# Design review: an antibody Fv against a bacterial DUF4375 domain-containing protein

Target sequence: MQLQNEKMANYAFLIDMYEDSYFPDDLVKKGENILIALCQKIELTQPKTLAELYVLTHATTDQFNELQEEFWEKESEIETAAREAIAHDFDVIAGAYGFADADIEELIATRDW

Starting Fv: VH: QVQLQESGPGLVKPSETLSLTCTVSGFSISDSSLHWVRQAPGKGLEWLGVIRHDGSIYYNTPFTSRLTISVDTSKNQFSLKLSSVTAADTAVYYCARLLLKGEAHWGQGTLVTVSS VL: EIVLTQSPDFQSVTPKEKVTITCRASQSLGKRLHWYQQKPDQSPKLLIKHVSTLMSGIPSRFSGSGSGTDFTLTINSLEAEDAATYYCQQLDARSSTFGQGTKLEIK

A model of the two together, with the target as the first chain:
């Protein structure tokens, strides 16, 4: 883990998905890596506005859209419980990088899940 | 070649238990999600329940007290038991392999009539 | 519980016309919505998976669209062989439901 933000460097991403055997651990790990990459992108580019943050979170959400096909291949899916876990972690990330006023629905607005 | 075939009695008396077996070939039961669906004459499709590849079972809410789905992997069969039947349970019963990735394979269906 | 409501229940259609069937879900489904065709005395046949992906062997006159709670099946130039009942289906790992069906007949 090479995050500079101390909260995010120690954060347990997608914990509720790891704890549910419905979600394959290797796919949850891919989701975790997607969120870590978002944190790295925020640290590198240092967005100054919500609009700049949302560009990053929408691109990240699009990666979760692609991940859905892998979930389906393993007879699993990104559905309500997964959506809540992912949305929660997006919100934690936004707050940790100074965007406590981010709209949780906008963070994941490009989802098709 | 994936195939599913329903079998069982075509006539069941009211208050008795409807019992059907689906015999499968061309795939392993332990690698699939297997469903029961029924269709009353002239009516729409009604989902009854699923047994998942990991052995977990889920029923449509109205049937939770009367429906049992089970599997016998050594015989490549899964079964449906519906207790306390009435005329309202008269239907064509289908077994189906329905995967989340969008594969679907259906049996031909078997008519079960509930009549005294 | 997810409820799927189709419209119309029944439609009599002239050959070569465009047919539109709608399916409305009581909750957002993402892409967990599929379309089936059923002809008399036959098992249901999967036409379209995941809202818009046409199954192999299905004629290109069939298409699907929609998102969230509102979905549409379109037949872009009806042929006589398309007379059938059409169902939308929600399919999750732990549950499924079908719309009530839309019967298409040829005028």
């Amino acid at each position: 883990m090479q995050l500079q933000n101390e909260k995010m460097a120690n954060y347990a991403f997608l914990i509720d998905m790891y704890e549910d055997s419905y979600f394959p651990d290797d796919l949850v790990k891919k989701g975790e890596n997607i969120l870590i990459a978002l944190c790295q992108k925020i640290e590198l580019t240092q967005p100054k506005t919500l609009a700049e943050l949302y560009v990053l979170t929408h691109a990240t959400t699009d990666q979760f859209n692609e991940l859905q096909e892998e979930f389906w291949e393993k007879e699993s899916e990104i559905e309500t419980a997964a959506r809540e876990a992912i949305a929660h972690d997006f919100d934690v990330i936004a707050g940790a990088y100074g965007f406590a006023d981010a709209d949780i629905e906008e963070l994941i607005a490009t989802r098709d899940w | 070649q994936v195939q599913l075939q329903e079998s069982g009695p075509g006539l069941v008396k009211p208050s008795e238990t409807l019992s059907l077996t689906c015999t499968v070939s061309g795939f392993s039961i332990s690698d699939s999600s297997l469903h029961w669906v029924r269709q009353a004459p002239g009516k729409g499709l009604e989902w009854l329940g699923v047994i998942r590849h990991d052995g977990s079972i889920y029923y449509n809410t109205p049937f939770t007290s009367r429906l049992t789905i089970s599997v016998d992997t050594s015989k490549n069969q899964f079964s449906l038991k519906l207790s306390s039947v009435t005329a309202a349970d008269t239907a064509v019963y289908y077994c189906a392999r329905l995967l989340l990735k969008g594969e679907a394979h259906w049996g031909q269906g078997t008519l079960v009539t509930v009549s005294s | 519980e997810i409820v799927l409501t189709q419209s119309p229940d029944f439609q009599s259609v002239t050959p070569k016309e465009k047919v539109t069937i709608t399916c409305r879900a009581s909750q957002s489904l993402g892409k967990r919505l599929h379309w089936y065709q059923q002809k008399p005395d036959q098992s249901p046949k999967l036409l379209i998976k995941h809202v818009s992906t046409l199954m192999s062997g299905i004629p290109s006159r069939f298409s699907g669209s929609g998102s969230g709670t509102d979905f549409t099946l379109t037949i872009n130039s009806l042929e006589a062989e398309d007379a059938a009942t059409y169902y939308c289906q929600q399919l999750d790992a732990r549950s499924s439901t079908f719309g009530q069906g839309t019967k298409l007949e040829i005028k």

Numbering is sequential along each chain. Binder residues are marked heavy or light, and all others belong to the target.

The site centred on an acidic loop running from E75 to E79, with the aromatic W72 and Y22 nearby. Initially, heavy S33, R52, H53, L99 and L100 surrounded E75, while heavy K101 and light H50 lay against W72. Light K31 and light R32 formed salt bridges with D112 and E77, respectively, and light A93 met Y22.

All structures and binding outcomes here were predicted by a model, not measured.

## 1. Heavy R52S and heavy L100P

For heavy R52S with heavy L100P, the model expected binding to rise. In CDR-H2, serine gave up arginine's hydrogen bond to the E75 backbone. In CDR-H3, proline lost leucine's W72 contact and backbone hydrogen bond to E75, and lay along E75, S76 and E77. The pose shifted, and heavy H53 gained hydrogen bonds to the Y22 and E75 backbones, which may have outweighed the losses. Neither change could be credited alone, and both entered the baseline.

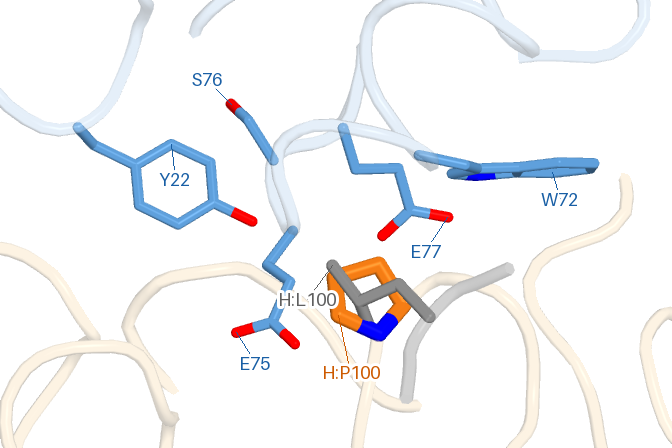
Heavy L100P near Y22, W72 and E75–E77, with the old side chain gray, the new one orange and target residues blue. These views use one predicted model apiece and draw its polar contacts as dashes; only those that persist from model to model count as bonds in the text.

## 2. Light S28G and light R94H

Following light S28G and light R94H, predicted binding was reduced. Light S28 had only grazed the target, whereas light R94 in CDR-L3 had formed a salt bridge with D20 that the shorter, mostly neutral histidine did not keep. That loss was a plausible cause, although the bridge from heavy R97 to E75 also disappeared. Neither change was kept.

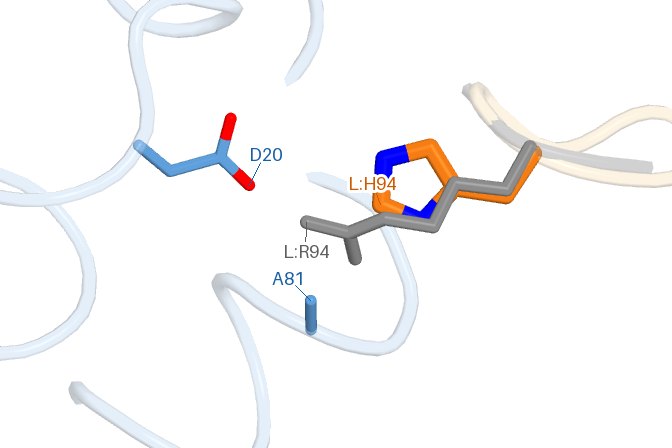
Light R94H with target D20 and A81.

## 3. Heavy K101Y

The mutant carrying heavy K101Y was predicted to underperform the baseline by a wide margin. This CDR-H3 lysine had rested against W72, whose ring can suit a long, positively charged side chain. The model could not place the tyrosine mutant reliably, leaving its contacts unknown.

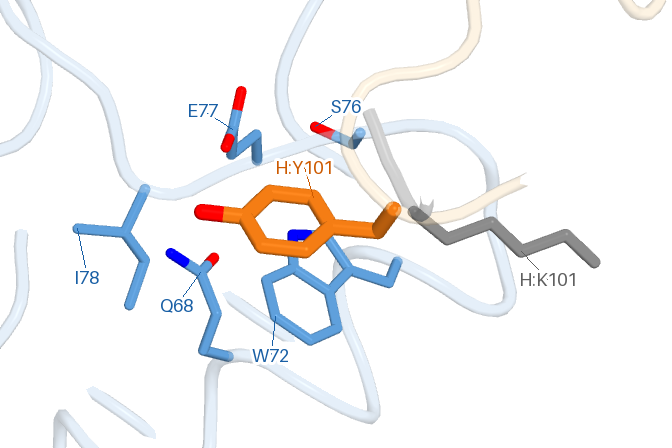
Heavy K101Y laid onto the earlier pose, with target Q68, W72 and S76–I78.

## 4. Heavy H53D

With heavy H53D, the Fv ranked far below the baseline as a predicted binder. Histidine had contacted Y22 and hydrogen-bonded to the Y22 and E75 backbones. Aspartate lost these interactions and set a negative charge near E75, so repulsion probably compounded the loss in this background.

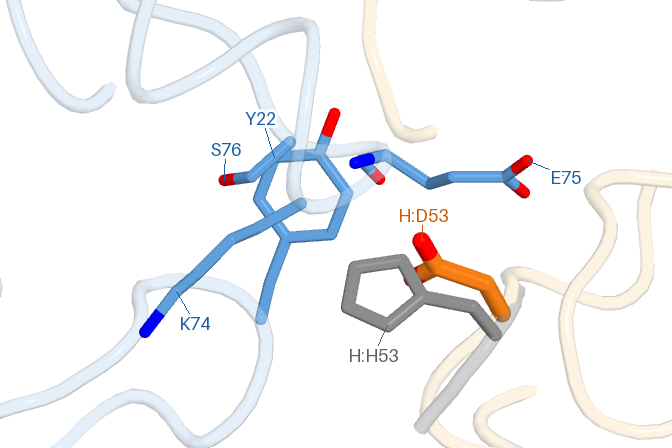
Heavy H53D with target Y22, K74, E75 and S76.

## 5. Heavy S32D

Per the model, binding after heavy S32D moved sharply downward from the baseline. A CDR-H1 serine that had merely brushed E75 became a carboxylate beside it. Heavy H53 lost its bonds to the target backbone, and heavy D54 its bond to S21. Heavy K101 gained a salt bridge with E75, apparently too little compensation.

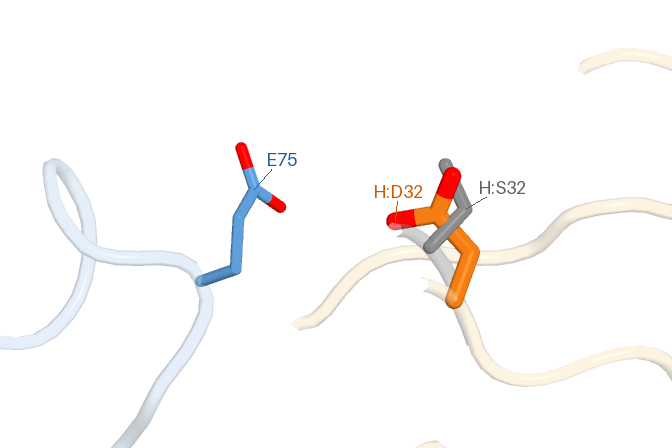
Heavy S32D with target E75.

## 6. Heavy S52R and light D92S

For heavy S52R with light D92S, the model expected binding to fall steeply. The changes restored a bulky arginine where serine had skirted Y22, and removed an aspartate that hydrogen-bonded to T80 despite lying near E79. No dependable pose emerged, and the two effects could not be separated.

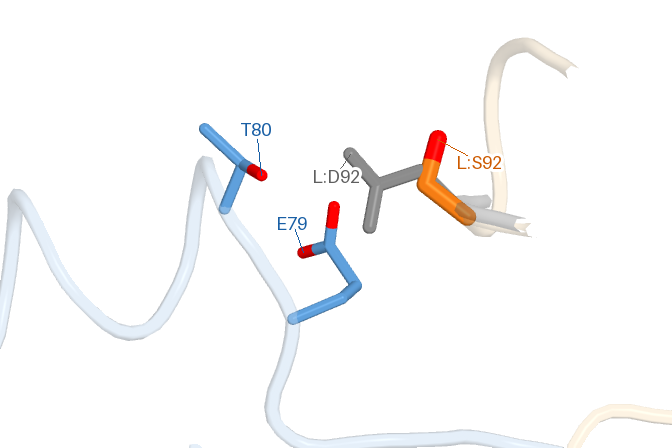
Light D92S laid onto the earlier pose, with target E79 and T80.

## 7. Heavy L99F and light S28K

Following heavy L99F and light S28K, modelled binding was greatly reduced. Both original residues had made only marginal contact. Phenylalanine now pressed against E75, and lysine formed a salt bridge with E105. These added contacts did not explain the decline.

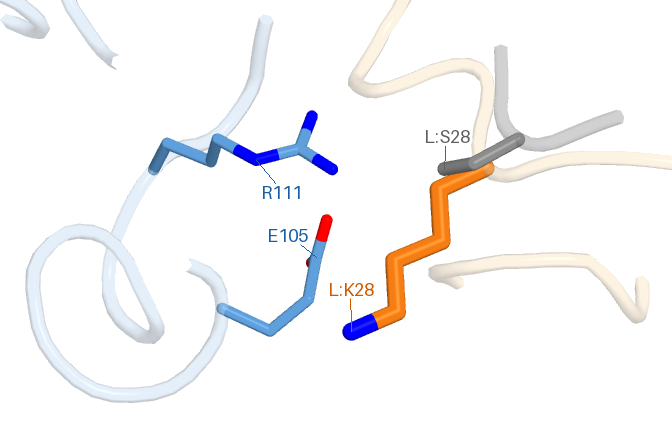
Light S28K with target E105 and R111.

## 8. Heavy S52I

The mutant carrying heavy S52I was predicted to outperform the baseline. Serine had scarcely reached Y22, whereas isoleucine packed against it, although heavy D54 stopped doing so. A branched hydrocarbon probably covered the aromatic ring better than a small polar group. This change joined heavy L100P in the baseline.

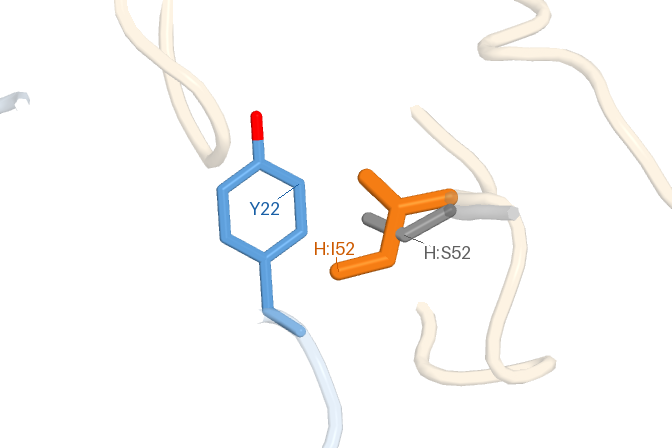
Heavy S52I with target Y22.

## 9. Heavy I52R and heavy H53D

With heavy I52R and heavy H53D, the Fv ranked below the new baseline in computed binding. It adopted a different pose, in which both positions had left Y22. Arginine sat near the similarly charged R83 and R111, and aspartate hydrogen-bonded to T80. Giving up this hold on Y22 was a likely cost, and the pair was dropped.

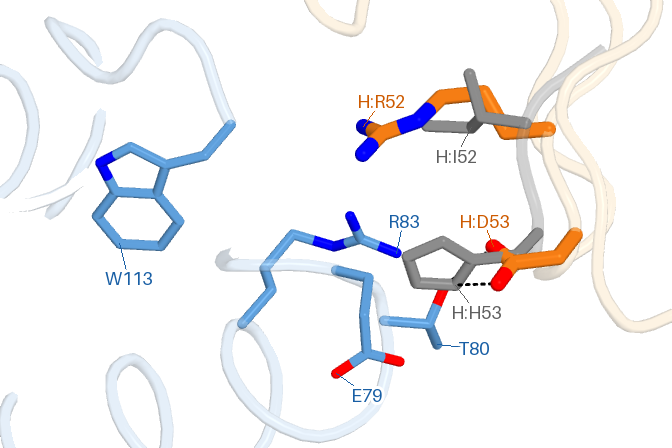
Heavy I52R and heavy H53D with target E79, T80, R83 and W113, the old binder laid onto the new pose.

## 10. Light R32N and light D92Y

Per the model, binding after light R32N and light D92Y moved far downward. The CDR-L1 arginine had stretched across E77 and E79, but the shorter asparagine hardly reached E77. Tyrosine lay against E79 without aspartate's hydrogen bonds to T80. Relieving like-charge pairings at both positions apparently did not repay those losses.

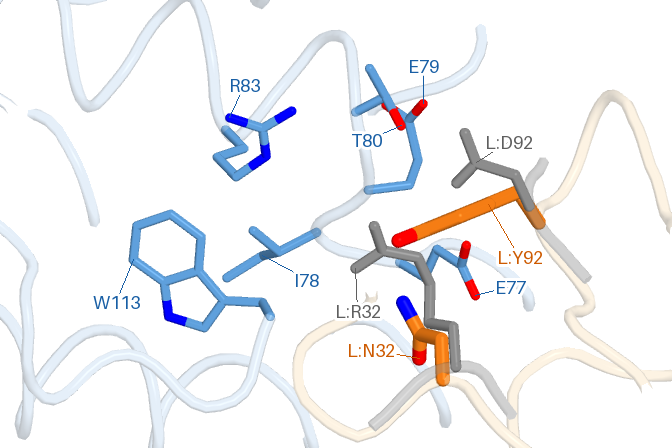
Light R32N and light D92Y with target E77–T80, R83 and W113.

## 11. Light A93S and light R94K

For light A93S with light R94K, the model expected binding to fall. Serine kept alanine's contacts with Y22 and E79 and added a hydrogen bond to E79. Lysine bridged only D20, whereas arginine had engaged E79 too, suggesting that its broad guanidinium group better suited the two acids.

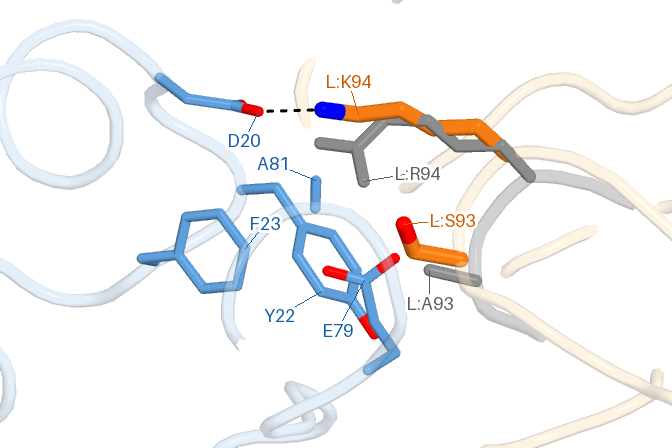
Light A93S and light R94K with target D20, Y22, F23, E79 and A81.

## 12. Light R32K and light R94Q

Following light R32K and light R94Q, predicted binding was much reduced. Lysine traded arginine's packing for a salt bridge with E77, a hydrogen bond to the I78 backbone and contact with W113. Neutral glutamine replaced the bridges to D20 and E79 with a hydrogen bond to E79. That sacrifice, along with lost heavy-chain contacts at S21 and S76, may have outweighed the gains.

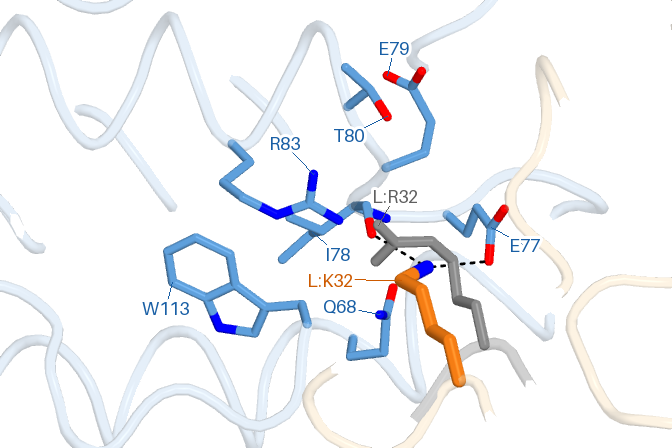
Light R32K with target Q68, E77–T80, R83 and W113.

## 13. Light D92T and light A93Y

The mutant carrying light D92T and light A93Y was predicted to trail the baseline badly. Aspartate had bonded to T80, and alanine had fitted against Y22 and E79. Tyrosine may have been too large there, but without a trustworthy pose this remained conjecture.

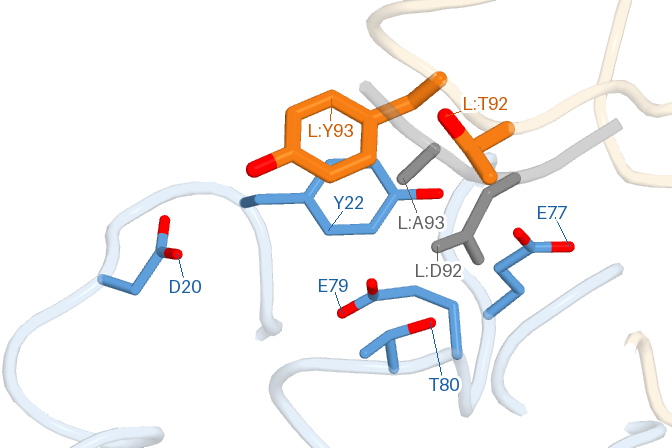
Light D92T and light A93Y laid onto the earlier pose, with target D20, Y22, E77, E79 and T80.

## 14. Heavy K101Y

With heavy K101Y, now alongside heavy I52, the Fv ranked far below the baseline in modelled binding. The pose shifted, and tyrosine met L3, F13, E32 and I36 instead of W72, while heavy I52 lost Y22. The new contacts seemed to come at the expense of the established site.

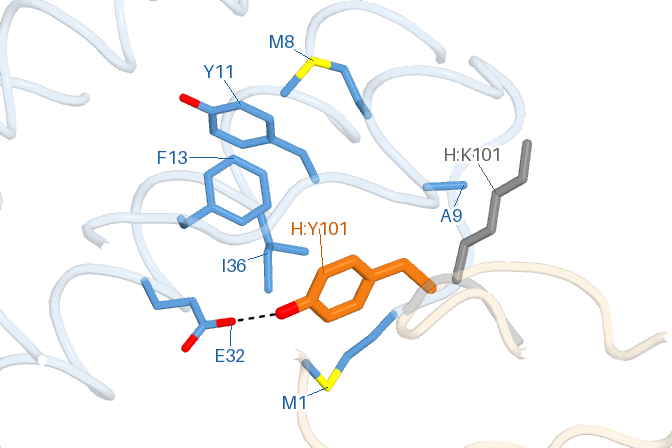
Heavy K101Y with target residues including F13, E32 and I36, the old binder laid onto the new pose.

## 15. Heavy H53D

Per the model, binding after heavy H53D moved neither clearly up nor down, and histidine was retained. Aspartate lost histidine's hydrogen bonds and only skimmed Y22 and E75, without the close charge pairing of mutant 4. Heavy I52 may have made histidine dispensable by holding Y22. This result also pointed to heavy I52R, alone or in combination, as the liability in mutant 9.

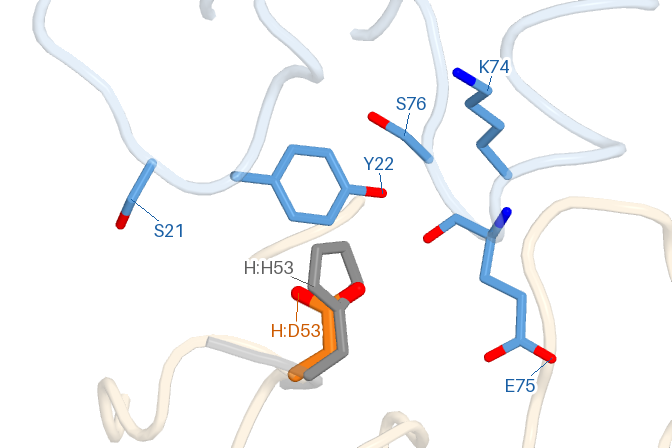
Heavy H53D with target S21, Y22 and K74–S76.

## 16. Light G30R

For light G30R, the model expected binding to fall a long way. This CDR-L1 glycine had lightly touched D112 and W113. Arginine contacted R111 and W113 and bonded to the R111 backbone, but brought like charges together. Light K31 lost its backbone bond to D112, and light R32 its packing against E77 and E79, suggesting that bulk or charge disturbed the loop.

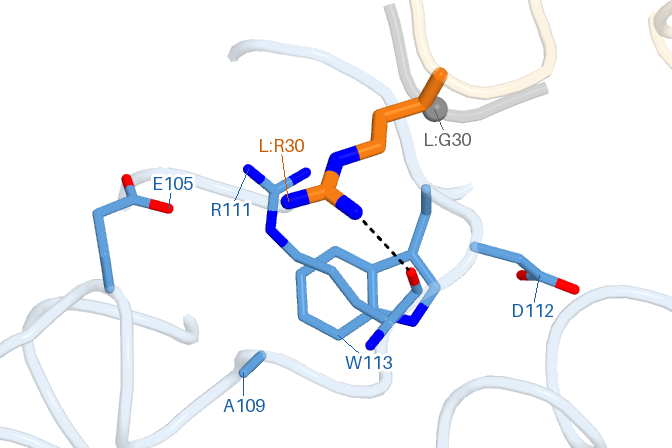
Light G30R with target E105, A109 and R111–W113.

## The design and the target's preferences

The best design was mutant 8, which differed from the start by heavy R52I and heavy L100P. Its predicted binding was far better than the starting Fv's, with moderate confidence in the interface.

Final Fv: VH: QVQLQESGPGLVKPSETLSLTCTVSGFSISDSSLHWVRQAPGKGLEWLGVIIHDGSIYYNTPFTSRLTISVDTSKNQFSLKLSSVTAADTAVYYCARLLPKGEAHWGQGTLVTVSS VL: EIVLTQSPDFQSVTPKEKVTITCRASQSLGKRLHWYQQKPDQSPKLLIKHVSTLMSGIPSRFSGSGSGTDFTLTINSLEAEDAATYYCQQLDARSSTFGQGTKLEIK

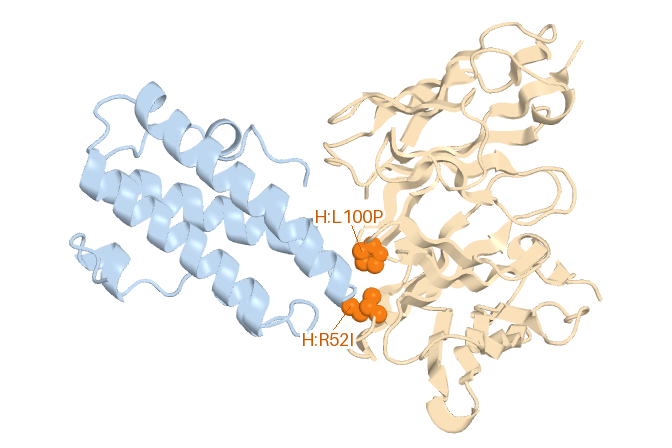
The whole final complex, with the target pale blue, the binder pale orange and side chains that differ from the start as orange spheres.

On the heavy chain, the predictions favored hydrophobic I52 against target Y22, the only gain traced to a single change. Heavy P100 lay along S76 and E77, though it was never tested alone. Heavy K101 suited W72 far better than tyrosine did, and hydrogen-bonding heavy H53 mattered beside heavy S52 but little beside heavy I52. Heavy D54 bonded to S21, and heavy R97 paired with E75.

On the light chain, they favored keeping arginines against the acids: light R32 across E77 and E79, and light R94 bridging D20 and E79. Light D92 supplied hydrogen bonds to T80, and small residues suited light A93 and light G30. Apart from light G30, these preferences rested on paired changes.

The predictions argued against acids close to E75, arginine at heavy 52 or light 30, and trading established contacts for new ones at the rim. Added contacts alone were a poor guide to predicted binding.